# Side-chain replacements in a nanobody designed against HPr

The target was the phosphocarrier protein HPr from Mycoplasmatota.

Target sequence: MKEATFSIHYPYGMHARPATVLVAKANTFKSRITLTYRGNAVNMKSIMGVMSQGIPAKTPFKVAAEGVDEEAAILAIAGAIEDINSNL

Starting nanobody: QVQLQESGGGLVQAGGSLRLSCAASGTINISLLYGWYRQAPGKERELVAGIIIGEHIKYADSVKGRFTISRDNAKNTVYLQMNSLKPEDTAVYYCAVHLLVWGPSWNFKAYWGQGTQVTVSS

Predicted starting complex, target first:
């Protein structure tokens, strides 16, 4: 299992736009991918699960990946978050 | 742990060119972003150009077609070729590296250079 802590700098936080990008990226991997915020874990491959967390901007959340491609999954999600956070 | 040194800034007339270099010392394992930000007086720091993990290159809209970022992996150095410079490009240019650092949990860290002044006169 590989995990890392991230935040979204998009002003509305984990809103539809960043959530759609991240869920799409997560769905390209075989690993089980879990997003945890304030003790609530959701399937990161589920748009409704991710958006239901209501994660504010610049607020930490954890992503964990477990499976054959777990390291690649974390790196790809990190890259997608970096891309989201660098858009102004 | 990582130190960044910018060079190549200076004063140039509008329409001119400059090439910025950023050399990294220390160990760079996994860079999520390696590139350039700038900050003009009274403005917030903004991304100019960055190489994102997976060789994805991103440019600010205001510099597309005029600026080119490149990387020499053997030297741990990124370059910003700035052509057709305009007075609005006047800013302090900062090199930045965003790393994913390994440990019990993987963590994000950002490293910044001290900045190099670019001044474009009309």
């Amino acid at each position: 299992m590989k995990e890392a802590t991230f935040s979204i700098h998009y002003p509305y936080g984990m809103h539809a736009r960043p959530a759609t990008v991240l869920v799409a990226k997560a769905n390209t991997f075989k690993s089980r991918i879990t997003l945890t915020y304030r003790g609530n874990a959701v399937n990161m491959k589920s748009i409704m699960g991710v958006m239901s967390q209501g994660i504010p901007a610049k607020t930490p959340f954890k992503v964990a990946a477990e499976g054959v491609d777990e390291e690649a999954a974390i790196l790809a999600i990190a890259g997608a978050i970096e891309d989201i956070n660098s858009n102004l | 742990q990582v130190q960044l040194q910018e060079s190549g800034g200076g004063l140039v007339q509008a329409g001119g060119s400059l090439r910025l270099s950023c050399a990294a010392s220390g160990t760079i394992n996994i860079s999520l972003l390696y590139g350039w930000y700038r900050q003009a007086p009274g403005k917030e720091r903004e991304l100019v150009a960055g190489i994102i993990i997976g060789e994805h290159i991103k440019y600010a809209d205001s510099v597309k077609g005029r600026f080119t970022i490149s990387r020499d992996n053997a030297k741990n150095t990124v370059y910003l070729q700035m052509n057709s410079l305009k007075p609005e490009d006047t800013a302090v240019y900062y090199c930045a590296v965003h790393l994913l650092v390994w440990g019990p949990s993987w963590n994000f860290k950002a490293y910044w250079g001290q900045g190099t002044q670019v001044t474009v006169s009309s």

All structures and effects on binding described here came from computational prediction, and none was measured in a lab.

## L33W+F108L

The predicted consequence of L33W+F108L was weakened binding relative to the template, meaning the best design so far, here the starting nanobody. Binder L33 in CDR1 (numbered sequentially, not by an antibody scheme) had rested against target E82, which F108 in CDR3 only grazed. The mutant could not be placed reliably on HPr. Tryptophan may have been too bulky, but this pair could not separate the two effects.

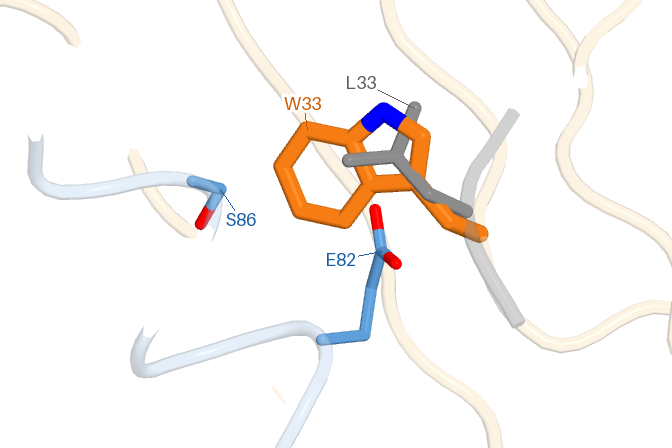
L33W beside target E82 and S86, with the old side chain gray, the new one orange and target residues blue. Dashes in these pictures mark polar contacts in a single prediction; the text follows the consensus of the predictions, so the two can differ.

## L32M+K58Q

The thing to know about L32M+K58Q is that it weakened the modelled interaction. In CDR1, L32 had packed against target A78 and E82. In CDR2, K58 had formed a salt bridge with target D83 and hydrogen bonds to the D83 backbone, S86 and N87. No dependable binding mode emerged for the mutant. Neutral glutamine cannot keep a salt bridge, though the more flexible methionine may also have cost something.

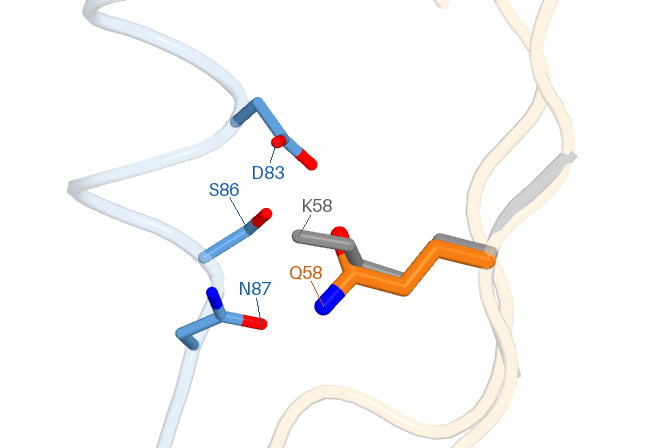
K58Q overlaid on the template's pose, with target D83, S86 and N87.

## L32T+L100Y

Built from the same template, L32T+L100Y was the weaker predicted binder. Threonine put a shorter, more polar group where L32 had met target A78 and E82, while tyrosine enlarged a CDR3 residue that had only brushed target L75 and A78. The mutant's placement was uncertain, leaving both lost packing and crowding as possible causes.

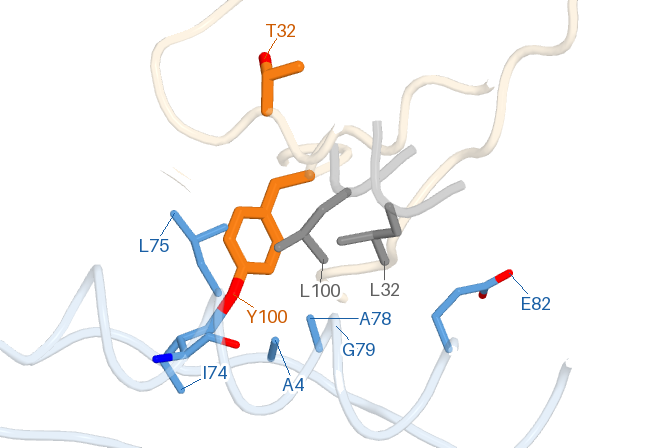
L32T and L100Y with target A4, I74, L75, A78, G79 and E82.

## L32F+F108I

L32F+F108I resulted in weaker computed binding, and no trustworthy complex was obtained. Both positions stayed hydrophobic, so greasiness alone was apparently not enough. A phenyl ring may have fitted target A78 and E82 less well than leucine, although the change at binder 108, previously in faint contact with E82, could have contributed.

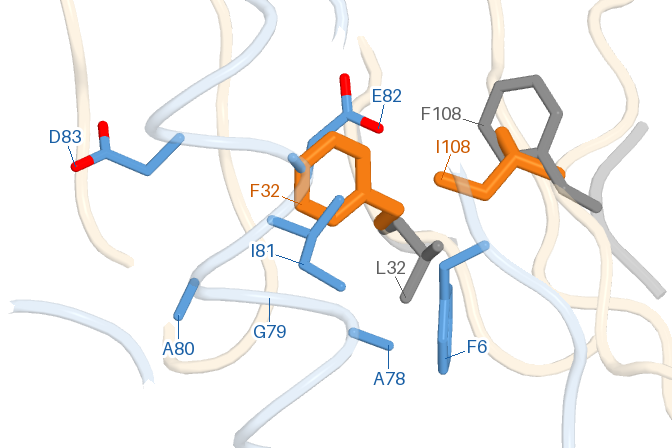
L32F and F108I overlaid on the template's pose, with target F6 and A78 through D83.

## L32A

The point about L32A is that it weakened the predicted interaction by itself. The mutant had no well-defined position on the target. Alanine lacks the branched end of leucine, so the likely loss was packing against A78 and E82, a turn apart on the target helix.

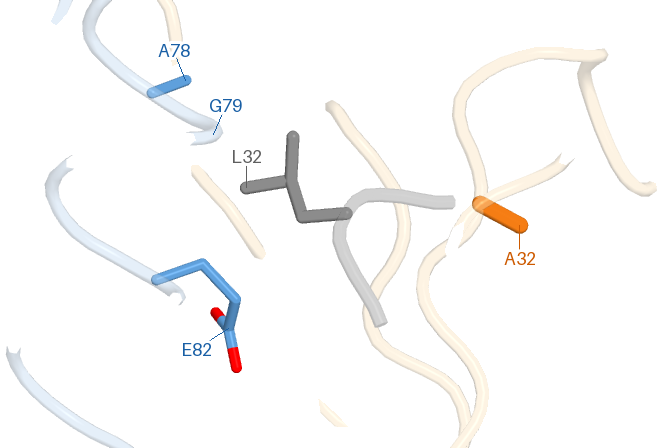
L32A overlaid on the template's pose, with target A78, G79 and E82.

## I52T

Made from the still unchanged template, I52T was expected to be the weaker binder. I52 in CDR2 had lain against target D83, and the mutant gave no reliable geometry. Even acidic residues offer carbon atoms to pack against, and the smaller, more polar threonine probably covered them less well.

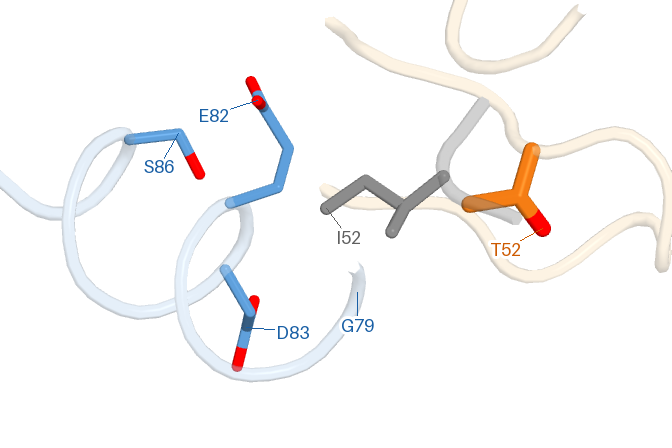
I52T overlaid on the template's pose, with target G79, E82, D83 and S86.

## S31V+F108L

The consequence of S31V+F108L was greatly strengthened predicted binding. Binder position 31 in CDR1 had no steady target contact before or after, and L108 grazed target E82 just as phenylalanine had. Elsewhere, binder K58 gained a hydrogen bond to the backbone of target L88 and lost those to S86 and the D83 backbone. These contacts did not explain so large a gain.

Since F108L was tolerated here, L33W became the likelier culprit in the first mutant. S31V and F108L both entered the template.

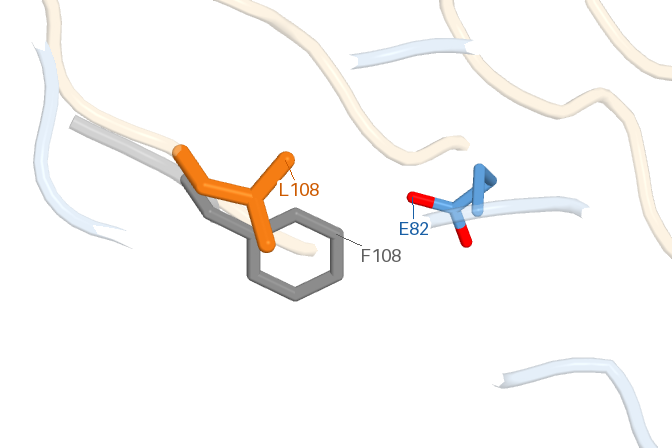
F108L beside target E82.

## L33Y+I57T

What mattered about L33Y+I57T was that it sharply weakened the modelled interaction. Binder L33 had packed against target E82, whereas I57 in CDR2 had no lasting contact with HPr. The mutant could not be positioned with confidence. Suspicion again fell on an aromatic ring at 33, though an indirect effect of I57T remained possible.

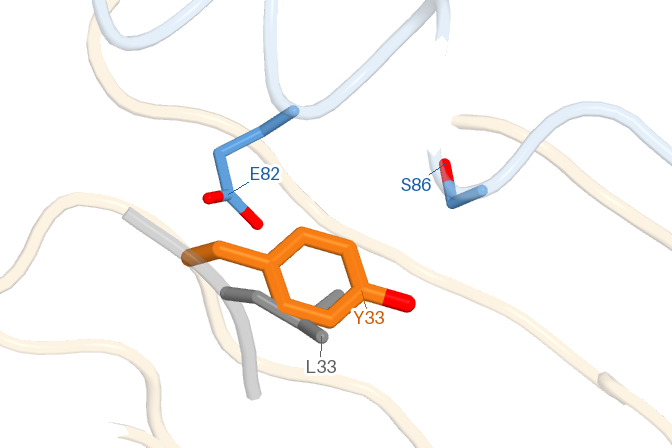
L33Y with target E82 and S86.

## I52G+H56G

Compared with its template, I52G+H56G was by far the weaker predicted binder. It removed two CDR2 side chains: I52, which had sat against target E82 and D83, and H56, which had skimmed D83. No convincing complex remained, perhaps because packing was lost or because the glycines loosened the loop.

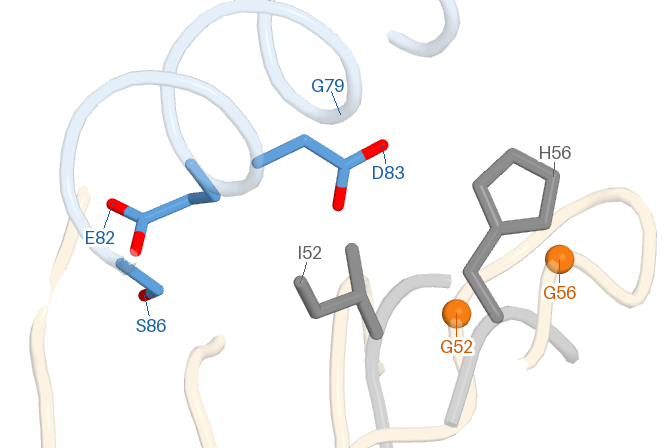
I52G and H56G with target G79, E82, D83 and S86.

## H56G

H56G alone resulted in strengthened computed binding. The faint contact with target D83 disappeared, but binder I52 and E55 both gained packing against target G79, and E55 formed a salt bridge with target K25. Binder K58 lost its hydrogen bond to the target L88 backbone.

Glycine may have let CDR2 settle closer to the helix. The result also pointed to I52G as the damaging half of the previous pair. H56G was carried forward.

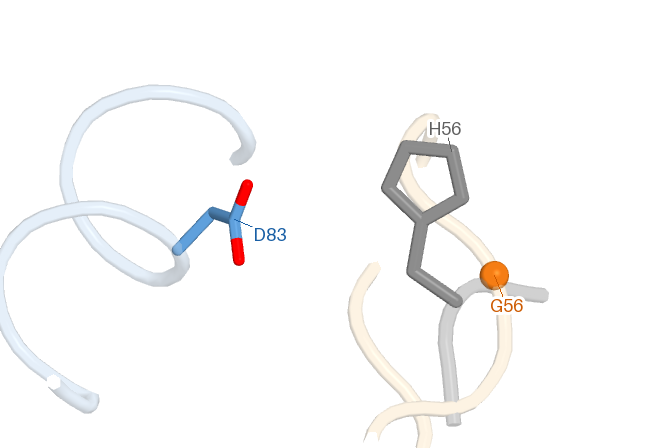
H56G beside target D83.

## L33Y+I57T with G56 in place

The thing to know about L33Y+I57T on the updated template is that it again greatly weakened the predicted interaction. Binder L33 by then touched target E82 only lightly, and I57 still had no steady partner. The mutant's placement was unreliable, so the neighbouring glycine had evidently not made the pair acceptable.

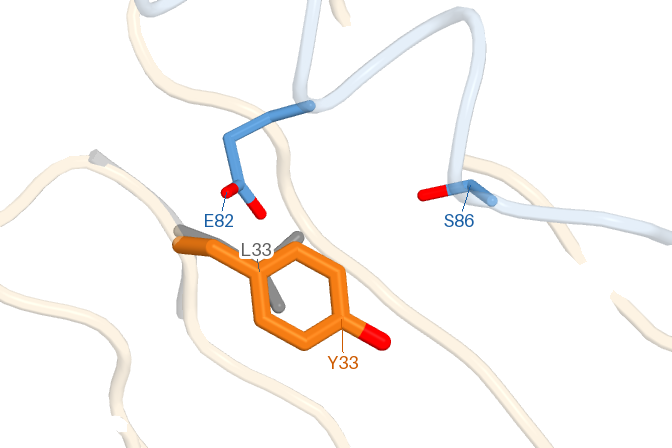
L33Y near target E82 and S86.

## I52G+I53L

Built from the same template, I52G+I53L was a much weaker binder in the prediction. Binder I52 had covered target G79, E82 and D83, while its CDR2 neighbour I53 had only skimmed target L75 and G79. The mutant found no clear position on HPr. Both mutants containing I52G had now fared badly, suggesting that this packing mattered, although I53L could have added to the loss.

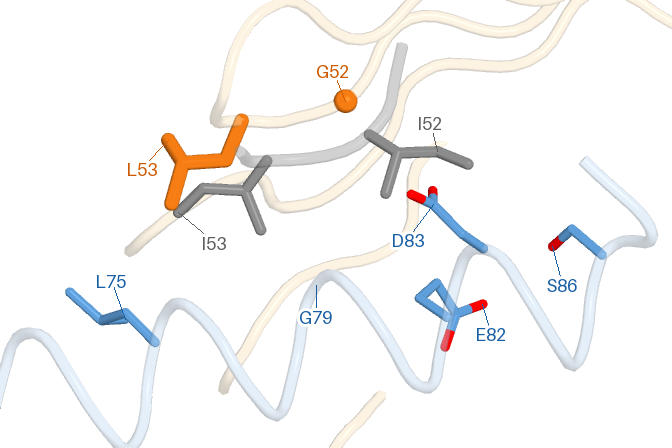
I52G and I53L with target L75, G79, E82, D83 and S86.

## L33Y

The consequence of L33Y alone was greatly weakened predicted binding, showing that I57T was not needed for the damage. This mutant too lacked a dependable binding mode. Losing leucine's light contact with target E82 seemed too little to account for this. More plausibly, there was no room for the ring.

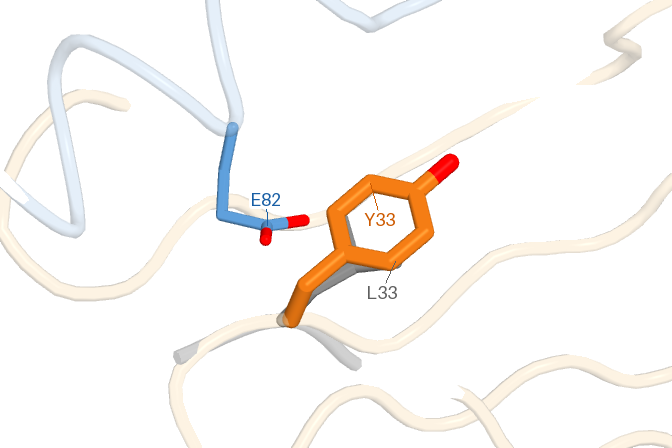
L33Y beside target E82.

## I30V

The point about I30V is that it left the modelled interaction essentially alone. I30 in CDR1 had packed against target L75, and valine did the same. This hydrophobic contact apparently did not need isoleucine's extra carbon. The template kept I30.

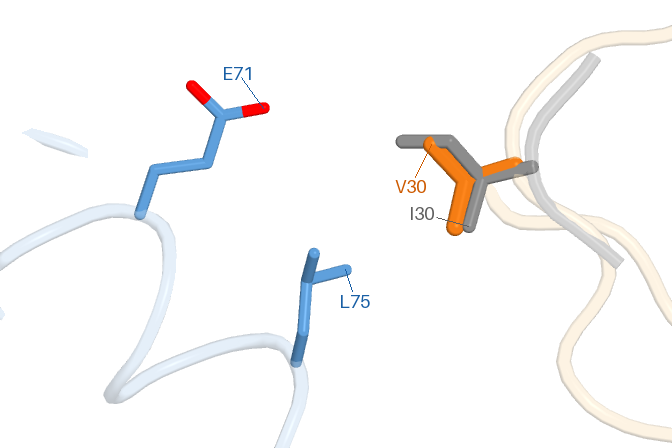
I30V with target E71 and L75.

## N29F+H98R

Relative to the template, N29F+H98R was predicted to be neither clearly stronger nor weaker. Position 29 in CDR1 had no lasting target contact with either side chain. In CDR3, arginine kept histidine's packing against target E82 and replaced its hydrogen bond with a salt bridge. Binder L108 gained packing on target F6, but binder E55 lost its packing on target G79, and binder W106 lost a backbone-to-backbone hydrogen bond with target T5.

The gains and losses may have cancelled, and a salt bridge can add little once the cost of shedding water is paid. Neither replacement was kept.

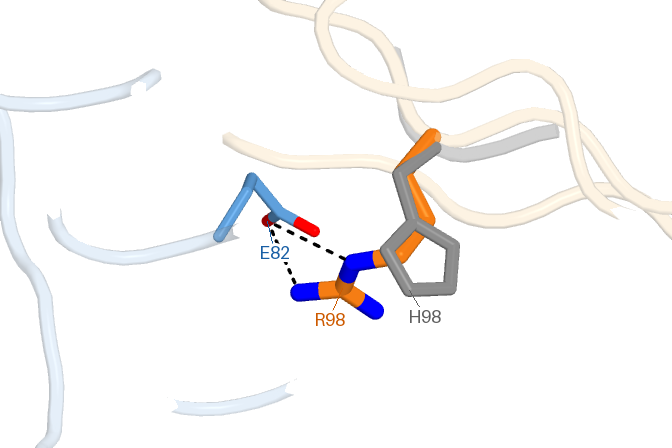
H98R beside target E82.

## I52L

I52L resulted in weaker computed binding. Leucine still lay against target E82 and D83 but no longer against G79, and binder E55 lost its packing on target G79 and A80. Leucine and isoleucine are isomers, so shape was the likely issue. Together with the threonine and glycine results, this suggested that position 52 needed both hydrophobic bulk and branching near the backbone. I52 stayed.

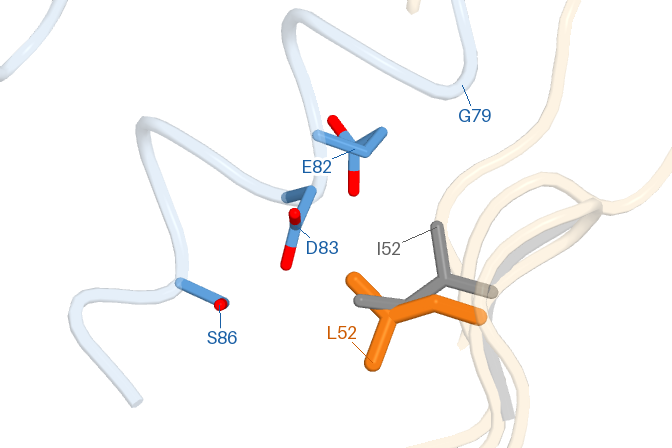
I52L with target G79, E82, D83 and S86.

## S105G+L108V

The thing to know about S105G+L108V is that it greatly strengthened the predicted interaction. In CDR3, S105 had brushed target E3, A4 and T5, whereas glycine brushed only T5. Position 108 exchanged a faint contact with target E82 for packing against target F6, a natural partner for valine. Binder W106 gave up packing on target K2 and E71, along with its backbone hydrogen bond to E3.

These shifts suggested that CDR3 had resettled along the target strand, perhaps helped by glycine's flexibility and valine's smaller size. Neither replacement was tested alone, and both entered the template.

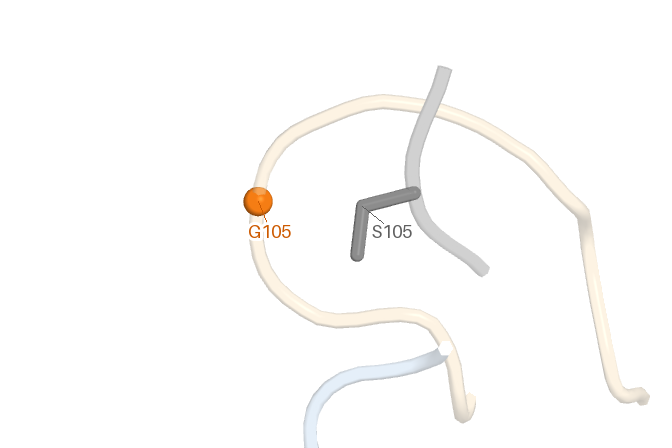
S105G with the previous binder overlaid on the new pose and no target residue near enough to be drawn.

## L33S+I53L

Built from this new template, L33S+I53L was the weaker predicted binder. Serine hydrogen-bonded to and packed against target E82, which L33 had only grazed. Position 53 went from packing on target L75 to merely skimming L75 and G79. Binder W106 gained a backbone hydrogen bond to target E3 and packing on E71 and I74.

The new contacts were evidently not enough. Poorer coverage of L75, or W106's partial return to its earlier arrangement, may have been responsible, but the two replacements could not be separated. Neither was kept.

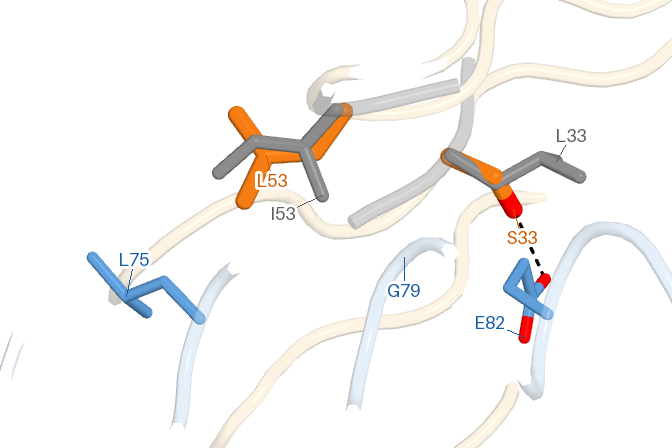
I53L and L33S with target L75, G79 and E82.

## L32N+L100S

The consequence of L32N+L100S was sharply weakened modelled binding. Binder L32 had packed against target A78 and E82, and binder L100 against target F6. With polar residues at both positions, no reliable complex emerged. Lost hydrophobic packing at one or both sites was the probable cause, and the template stayed unchanged.

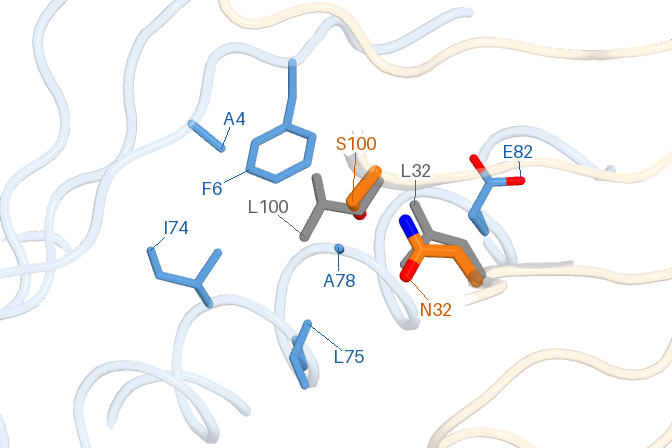
L32N and L100S overlaid on the template's pose, with target A4, F6, I74, L75, A78 and E82.

## The design with S31V+H56G+S105G+F108V

The best design overall carried S31V+H56G+S105G+F108V, with position 108 having passed through leucine. It was predicted to bind far better than the starting nanobody, and its interface was modelled with confidence.

Final nanobody: QVQLQESGGGLVQAGGSLRLSCAASGTINIVLLYGWYRQAPGKERELVAGIIIGEGIKYADSVKGRFTISRDNAKNTVYLQMNSLKPEDTAVYYCAVHLLVWGPGWNVKAYWGQGTQVTVSS

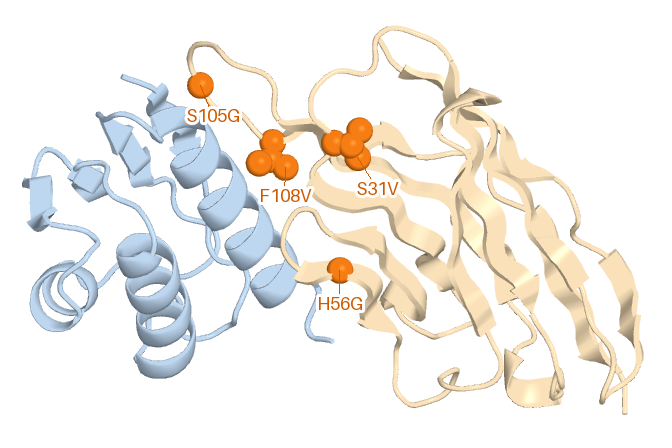
The whole final complex, with the target pale blue, the binder pale orange and side chains that differ from the start as orange spheres.

## What HPr wanted from a binder

Along the target helix from L75 to D83, the predictions favored closely fitted aliphatic side chains: binder L32 against A78 and E82, I52 against G79, E82 and D83, and I53 with either isoleucine or valine at 30 against L75. Framework L47 covered target S86 and L88. Polar partners completed this face, with binder K58 paired to target D83, binder E55 to target K25, and histidine or arginine at binder 98 to target E82.

Around the target strand, they favored a hydrophobic CDR3. Binder L100, W106 and V108 gathered around target F6, binder W102 lay against target K2, E71 and I74, and binder N107 hydrogen-bonded to the target T5 backbone. Glycine was favored at binder 56 and, alongside V108, at 105, both places where the old side chain had made only marginal contact.

The predictions argued against aromatic rings at binder 33 and against shrinking or reshaping I52. Every mutant that replaced L32 also fell behind. The case for keeping I53, K58 and L100 was less direct, because each was replaced only as part of a pair.